The binder, a nanobody, covered a surface of strands and loops where hydrophobic and acidic side chains lay side by side. The target was a Rieske domain-containing protein from unclassified Betaproteobacteria. Every structure and binding outcome here was computed, not measured.

Target sequence: MADWRCVASAAEVLAGRINKASIGSVNLILLRVDGEVFAYADACPHEGHALSRGELEADVLICAKHFWEFEVRTGKHISRVQRPQCNLKPFAARLVGERIEVDVAGQAADEEEG

Starting binder: QVQLVESGGALVQPGGSLRLSCAASGFPLRLHVSRWYRQAPGKEREWVAGMMRSPDIVSYEDSVKGRFTISRDDARNTVYLQMNSLKPEDTAVYYCNVRAGRHYWGQGTQVTVSS

Modelled complex:
């Protein structure tokens, strides 16, 4: 079952930036590429370091802890470093009017009710 | 033409110091993420240190933390790796890496720590 929540206005989510958002205990980053919005957990799969503290170069997100790289459109880990492959944790995102909504179904329930 | 040229590798005693340089041409380093990697014979290449566009945002692999320092001189368009308290296990070819649309690599500079 989907659980769509408003996380930002469209005007707040700027291209070329790692935009922070949160809903309850769920910390997110929002990224805009070619007019599309992508949402991921604000935690590097390696050691949980906040991705919002990293950098974005075009459509590549770079974590500041061990400099892992991820494709924004797919969430795939694309670093050349010999580390286990771990992809980003995606959330479905949509634009509704001038609001950005994210489907957080299963995240808060799984983590909180466990 | 984008080019990275490493220098400063040498044979050094345990406990010694070296400063590696990576001079970039064809693009300004201050606009890009810089990294150092190393590769020992028969081993996979491993990340050593990195610097975001802001020179205040740096990180190190655990085994070199406190001994190695990454820095950048924007006027010379050069990134450095200061290596102190060198150990035999630091012996490797050291590579500079910069992401500017794609990854660019230097040819590497050999560091050998041996008595």
């Amino acid at each position: 079952m989907a659980d769509w929540r408003c996380v930002a206005s469209a005007a707040e989510v700027l291209a070329g930036r790692i935009n922070k958002a949160s809903i309850g205990s769920v910390n997110l980053i929002l990224l805009r590429v070619d007019g599309e919005v992508f949402a991921y957990a604000d935690a590097c799969p390696h050691e949980g370091h906040a991705l919002s503290r990293g950098e974005l170069e075009a459509d590549v997100l770079i974590c500041a802890k061990h400099f892992w790289e991820f494709e924004v459109r797919t969430g795939k880990h694309i670093s050349r470093v010999q580390r286990p492959q771990c992809n980003l944790k995606p959330f479905a995102a949509r634009l509704v009017g001038e609001r950005i909504e994210v489907d957080v179904a299963g995240q808060a329930a799984d983590e909180e009710e466990g | 033409q984008v080019q990275l040229v490493e220098s400063g590798g040498a044979l050094v005693q345990p406990g010694g110091s070296l400063r590696l340089s990576c001079a970039a041409s064809g693009f300004p380093l201050r606009l890009h993420v810089s990294r150092w990697y190393r590769q020992a014979p028969g081993k996979e290449r491993e990340w050593v240190a990195g610097m975001m566009r802001s020179p205040d945002i740096v990180s190190y692999e655990d085994s070199v933390k406190g001994r190695f320092t990454i820095s950048r001189d924007d006027a010379r368009n050069t990134v450095y790796l200061q290596m102190n308290s060198l150990k035999p296990e630091d012996t490797a070819v050291y590579y500079c890496n910069v992401r500017a649309g794609r990854h660019y690599w230097g040819q590497g500079t050999q560091v050998t720590v041996s008595s």

Numbering runs sequentially along each chain, not by an antibody scheme. Each variant was built on and compared with the reference, the best design up to that point. Substitutions are always in the binder.

## Variant 1: G50A, M51F

G50 and M51, in CDR2, only grazed target F67. Given these substitutions, the variant was expected to fall far short of the starting design in binding. A50 rested against F67, but F51 made no steady contact. The binder shifted and lost its hydrogen bonds to the backbone of target K65 and F67, perhaps displaced by the added bulk.

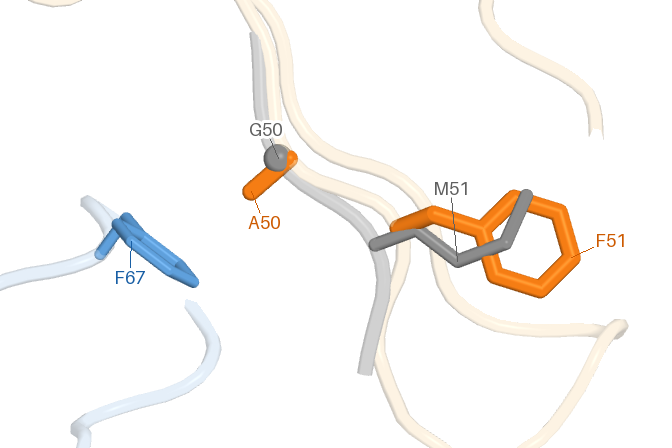
G50A and M51F near target F67, with the old binder overlaid on the new pose (old side chains gray, new orange, target blue). Dashes in these pictures mark polar contacts in a single prediction; the text counts only contacts that most of the models share.

## Variant 2: R35L, M51Y

R35, in CDR1, lay against target F67, hydrogen-bonded to its backbone and formed a salt bridge with target E69; M51 skimmed F67. The pair yielded a binder predicted to grip less firmly than the reference. L35 kept only the nonpolar contact and Y51 remained marginal, so the polar bonds probably went uncompensated.

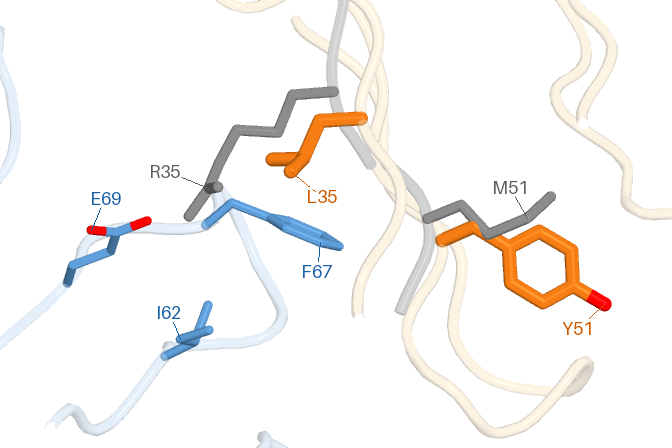
R35L and M51Y beside target I62, F67 and E69.

## Variant 3: R53Q, S59G

In CDR2, R53 held target E55 through packing, a backbone hydrogen bond and a salt bridge. S59 touched target F67 and hydrogen-bonded to the backbone of target K65. With both replaced, predicted binding was roughly maintained. Q53 lost the salt bridge but kept the rest, and G59 lost serine's hydrogen bond, suggesting neither was essential.

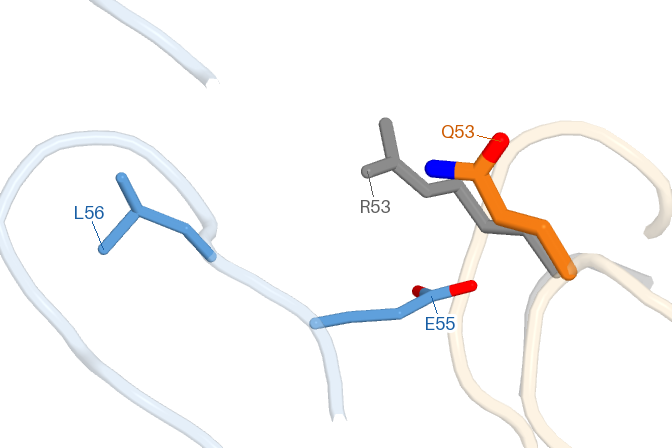
R53Q beside target E55 and L56.

## Variant 4: V33D, G50K, A100L

V33, in CDR1, sat against target I62 and F67. G50 brushed F67, and A100, in CDR3, brushed target E57. The sequence containing these substitutions bound far more loosely in the prediction, with no reliable pose. Burying charges against hydrophobic residues was a plausible cause.

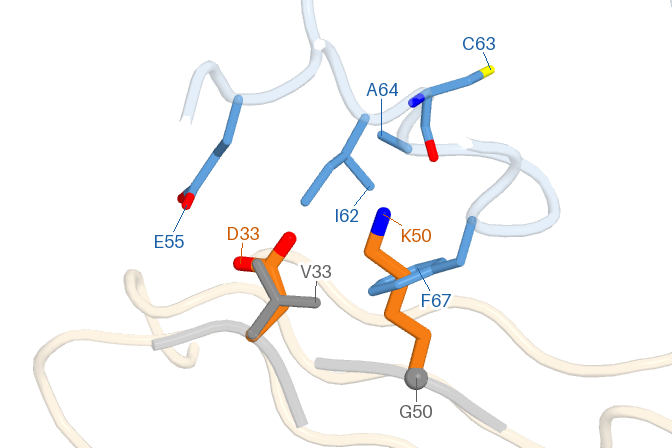
V33D and G50K overlaid on the earlier pose, near target I62 and F67.

## Variant 5: G50S, S59D, R99Y

G50 and S59 bordered target F67, S59 also bonding to target K65. R99, in CDR3, lay along target V60 and formed salt bridges with target E57 and E69. Relative to the reference, the substitutions seemed to strongly disfavor the modelled complex. No dependable pose emerged, possibly because tyrosine could not pair with the acids as arginine had.

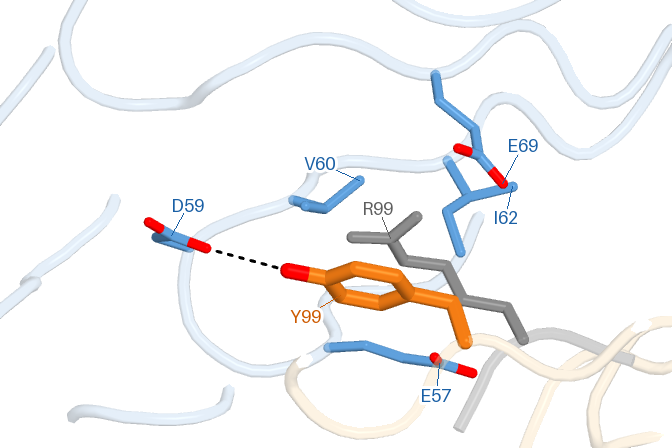
R99Y among target E57, V60 and E69.

## Variant 6: R35F, S59G

R35 engaged target F67 and E69, while S59 engaged target K65 and F67. Given these substitutions, the variant was expected to surpass the reference in binding, and it became the new reference.

F35 leaned on F67 without arginine's polar bonds, and G59 made only light contact. In the framework, W47 reached target R80, and D62 hydrogen-bonded to target H66, though it also neared the like-charged target E47. An aromatic ring may have suited F67 better than arginine or leucine, but R35F was never tested alone.

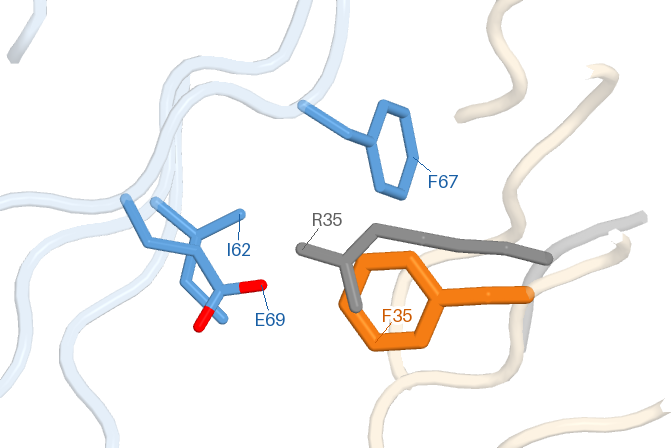
R35F beside target I62, F67 and E69.

## Variant 7: I57V, G59F, R99L

I57 and G59, in CDR2, lightly touched target A64 and F67, and R99 bridged target E57 and E69. The substitutions yielded a binder predicted to grip far less firmly. V57 stayed peripheral, F59 met target H66 and F67, and L99 met target E57, V60 and I62. The pose shifted, and binder R53 lost its backbone bond to target E55. The new packing apparently could not offset this and the missing salt bridges.

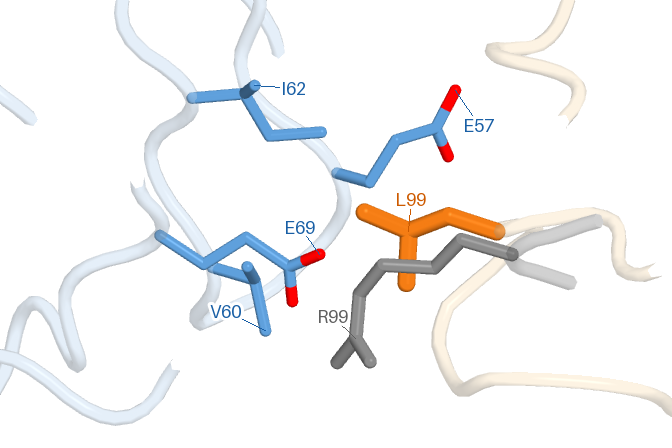
R99L among target E57, V60, I62 and E69.

## Variant 8: F35L, M52W, G59A

F35 lay against target F67, which G59 grazed. M52, in CDR2, nestled among target G54, E55, I62, A64 and F67. With these substitutions applied, predicted binding was sharply reduced, and no convincing pose remained. Tryptophan may have been too large, although leucine also removed the ring at 35.

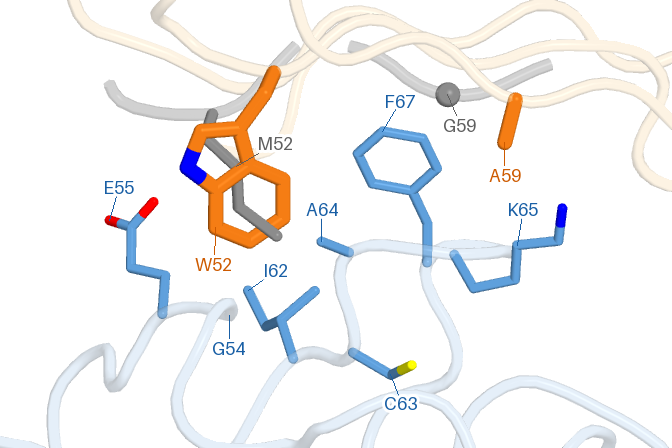
M52W and G59A near target E55, I62, A64 and F67.

## Variant 9: F35K, G50W

F35 pressed on target F67, and G50 just reached it. The sequence containing both substitutions was modelled as binding much more loosely. Its placement was uncertain; a charge and a bulky ring probably fitted poorly around F67.

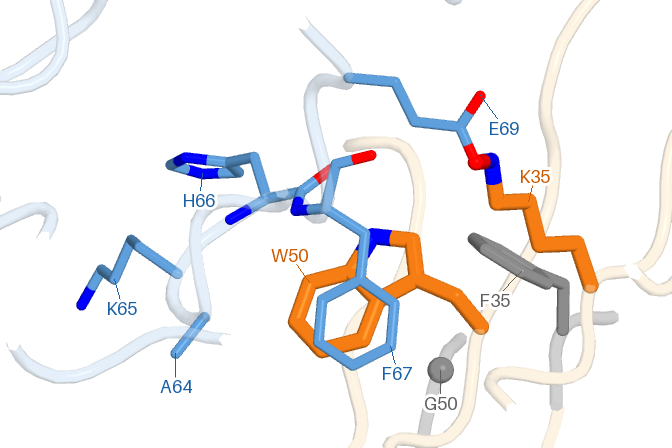
G50W and F35K near target H66, F67 and E69.

## Variant 10: V33A, R53L, V58G

V33 contacted target I62 and F67, R53 held target E55, and V58, in CDR2, skimmed target A64 and F67. Relative to the reference, the changes seemed to strongly disfavor the predicted complex, leaving no trustworthy pose. Since Q53 had been tolerated, lost charge alone was an unlikely explanation; reduced packing at 33 or a floppier CDR2 may have contributed.

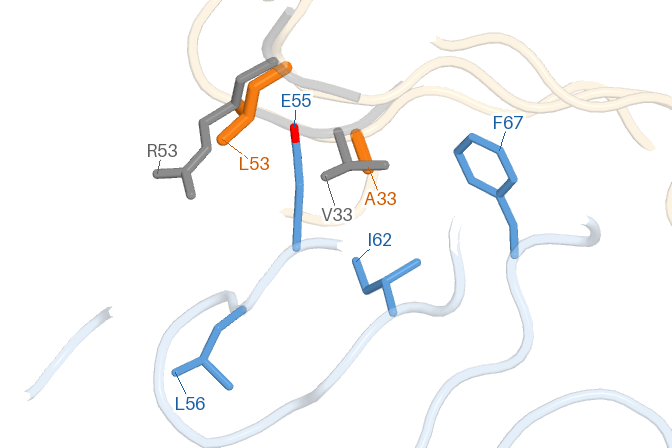
R53L and V33A near target E55, I62 and F67.

## Variant 11: P28T, M52F, A100K

P28, in CDR1, had no steady target contact, M52 sat between target E55, I62, A64 and F67, and A100 grazed target E57. Given these substitutions, the variant was expected to bind better than the reference, and it took over that role.

F52 kept methionine's partners, T28 stayed clear of the target, and K100 only brushed E57. The contacts did not explain the gain, though a snugger ring at 52 or extra positive charge near the acids could have helped.

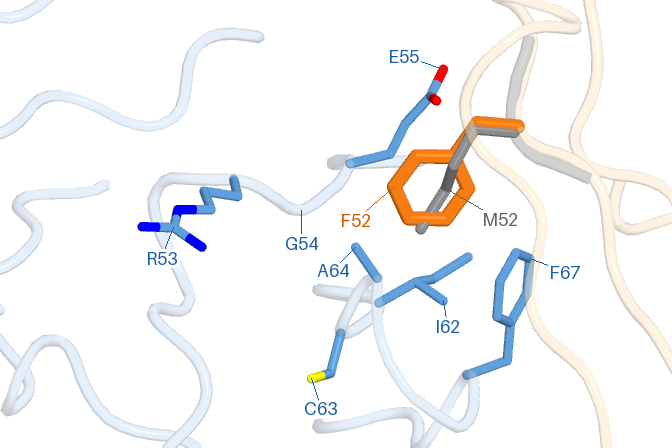
M52F among target G54, E55, I62, A64 and F67.

## Variant 12: F35P, G50K

F35 met target F67 closely and G50 only faintly. The pair yielded a binder predicted to grip far less firmly, with no credible pose. Proline could have distorted the strand at 35, and lysine could have crowded F67.

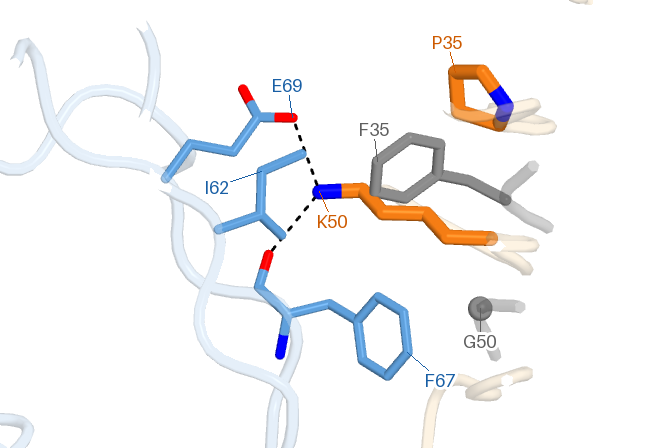
G50K and F35P near target I62, F67 and E69.

## Variant 13: V58F, G101D

V58 skimmed target A64 and F67, while the backbone of G101, in CDR3, hydrogen-bonded to target E57. With both replaced, predicted binding was reduced. F58 stayed marginal and D101 lost steady contact. E57 exchanged its salt bridge with binder R99 for one with binder R53, perhaps repelled by the new aspartate.

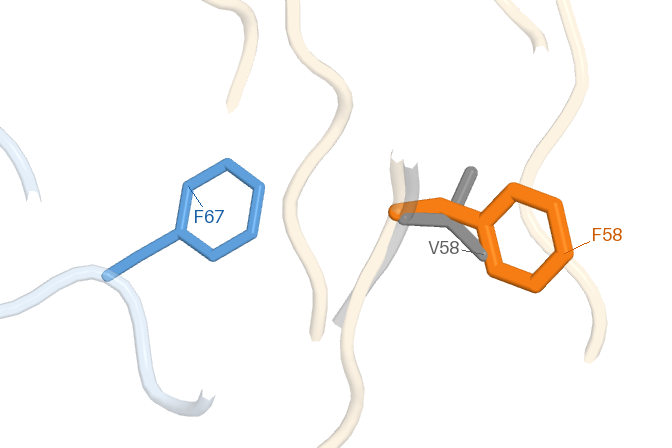
V58F near target F67.

## Variant 14: F35G, G50A

F35 rested on target F67, with G50 at the edge of contact. The sequence containing these substitutions bound far more loosely in the model. G35 made no steady contact, and although A50 reached F67, a methyl group was presumably a poor replacement for a ring.

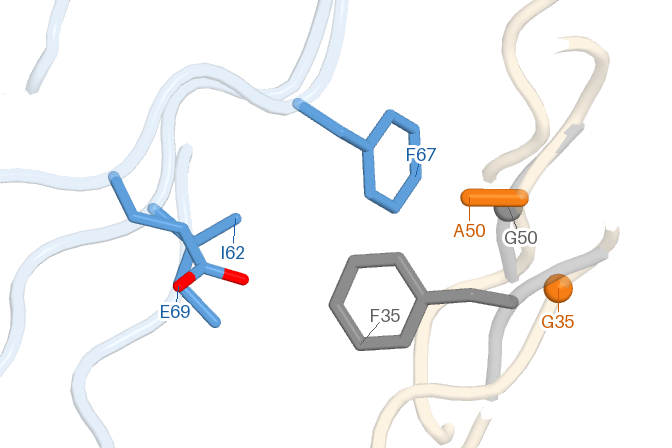
F35G and G50A near target I62, F67 and E69.

## Variant 15: V33L, F52K

V33 and F52 both lay against target I62 and F67. Relative to the reference, replacing them seemed to strongly disfavor the computed complex. No reliable pose was found, plausibly because lysine brought charge into a largely nonpolar site or leucine overfilled it.

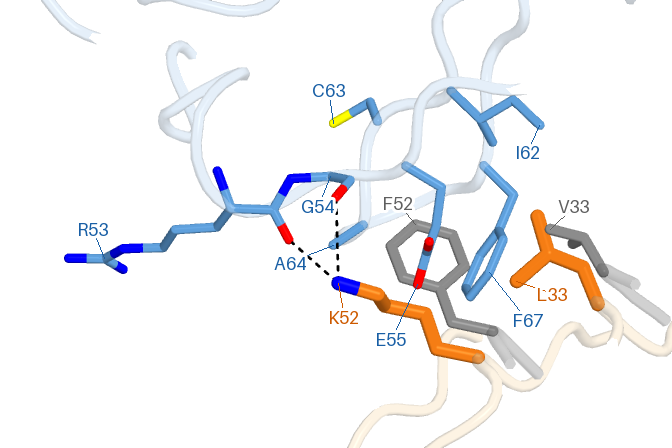
F52K and V33L near target E55, I62, A64 and F67.

## Variant 16: F35L, G50V

F35 sat against target F67, which G50 scarcely reached. Given these substitutions, the variant was expected to fall far short of the reference in binding, and its pose was unresolved. Both new residues were hydrophobic, so shape was the likelier problem.

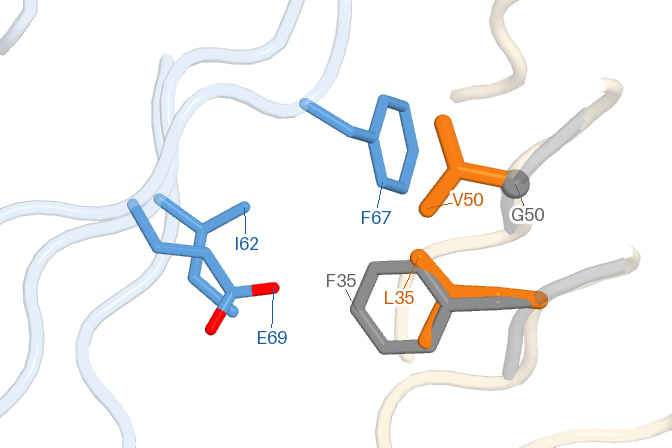
F35L and G50V overlaid on the earlier pose, near target I62, F67 and E69.

## Variant 17: V33Y, G50E, G101H

V33 and G50 flanked target F67, and G101 bonded to target E57. The substitutions yielded a binder predicted to grip much less firmly, without a dependable pose. Bulk at 33 and charge at 50 may both have disrupted the fit around F67.

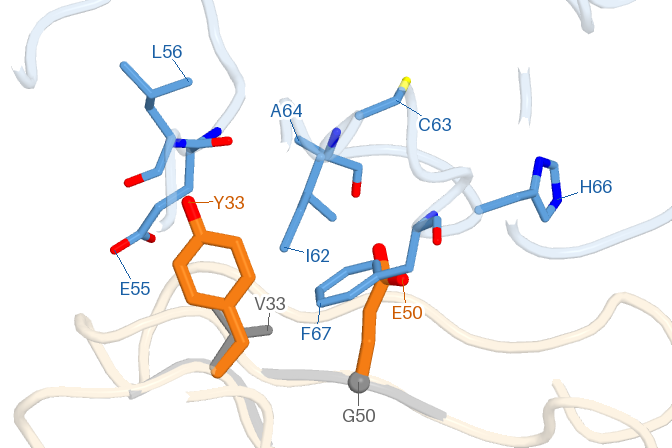
V33Y and G50E overlaid on the earlier pose, near target I62, A64 and F67.

## What the predictions favored

The best design was variant 11, carrying P28T, R35F, M52F, S59G and A100K. It was predicted to bind better than the start, with moderate confidence in its interface.

Final binder: QVQLVESGGALVQPGGSLRLSCAASGFTLRLHVSFWYRQAPGKEREWVAGMFRSPDIVGYEDSVKGRFTISRDDARNTVYLQMNSLKPEDTAVYYCNVRKGRHYWGQGTQVTVSS

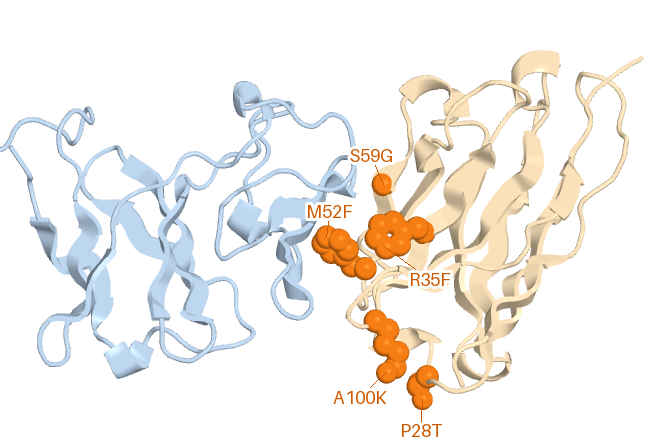
The final complex, with the target pale blue, the binder pale orange and side chains differing from the start as orange spheres.

Substitutions were always combined, so individual preferences remained inferences. The predictions favored surrounding target F67 and nearby I62 with fitted hydrophobic binder residues: valine at 33, phenylalanine at 35 and 52, and tryptophan at 47. Glycine suited 59 and especially 50, where every variant adding a side chain fared far worse.

Along the target's acidic edge, they favored binder R99 pairing with E57 and E69, the G101 backbone bonding to E57, and H103 bonding to E69. Binder position 53 held target E55, apparently with either arginine or glutamine. The changes to avoid were resizing V33, adding charge or excess bulk around target F67, removing arginine at 99, and placing an acid beside target E57.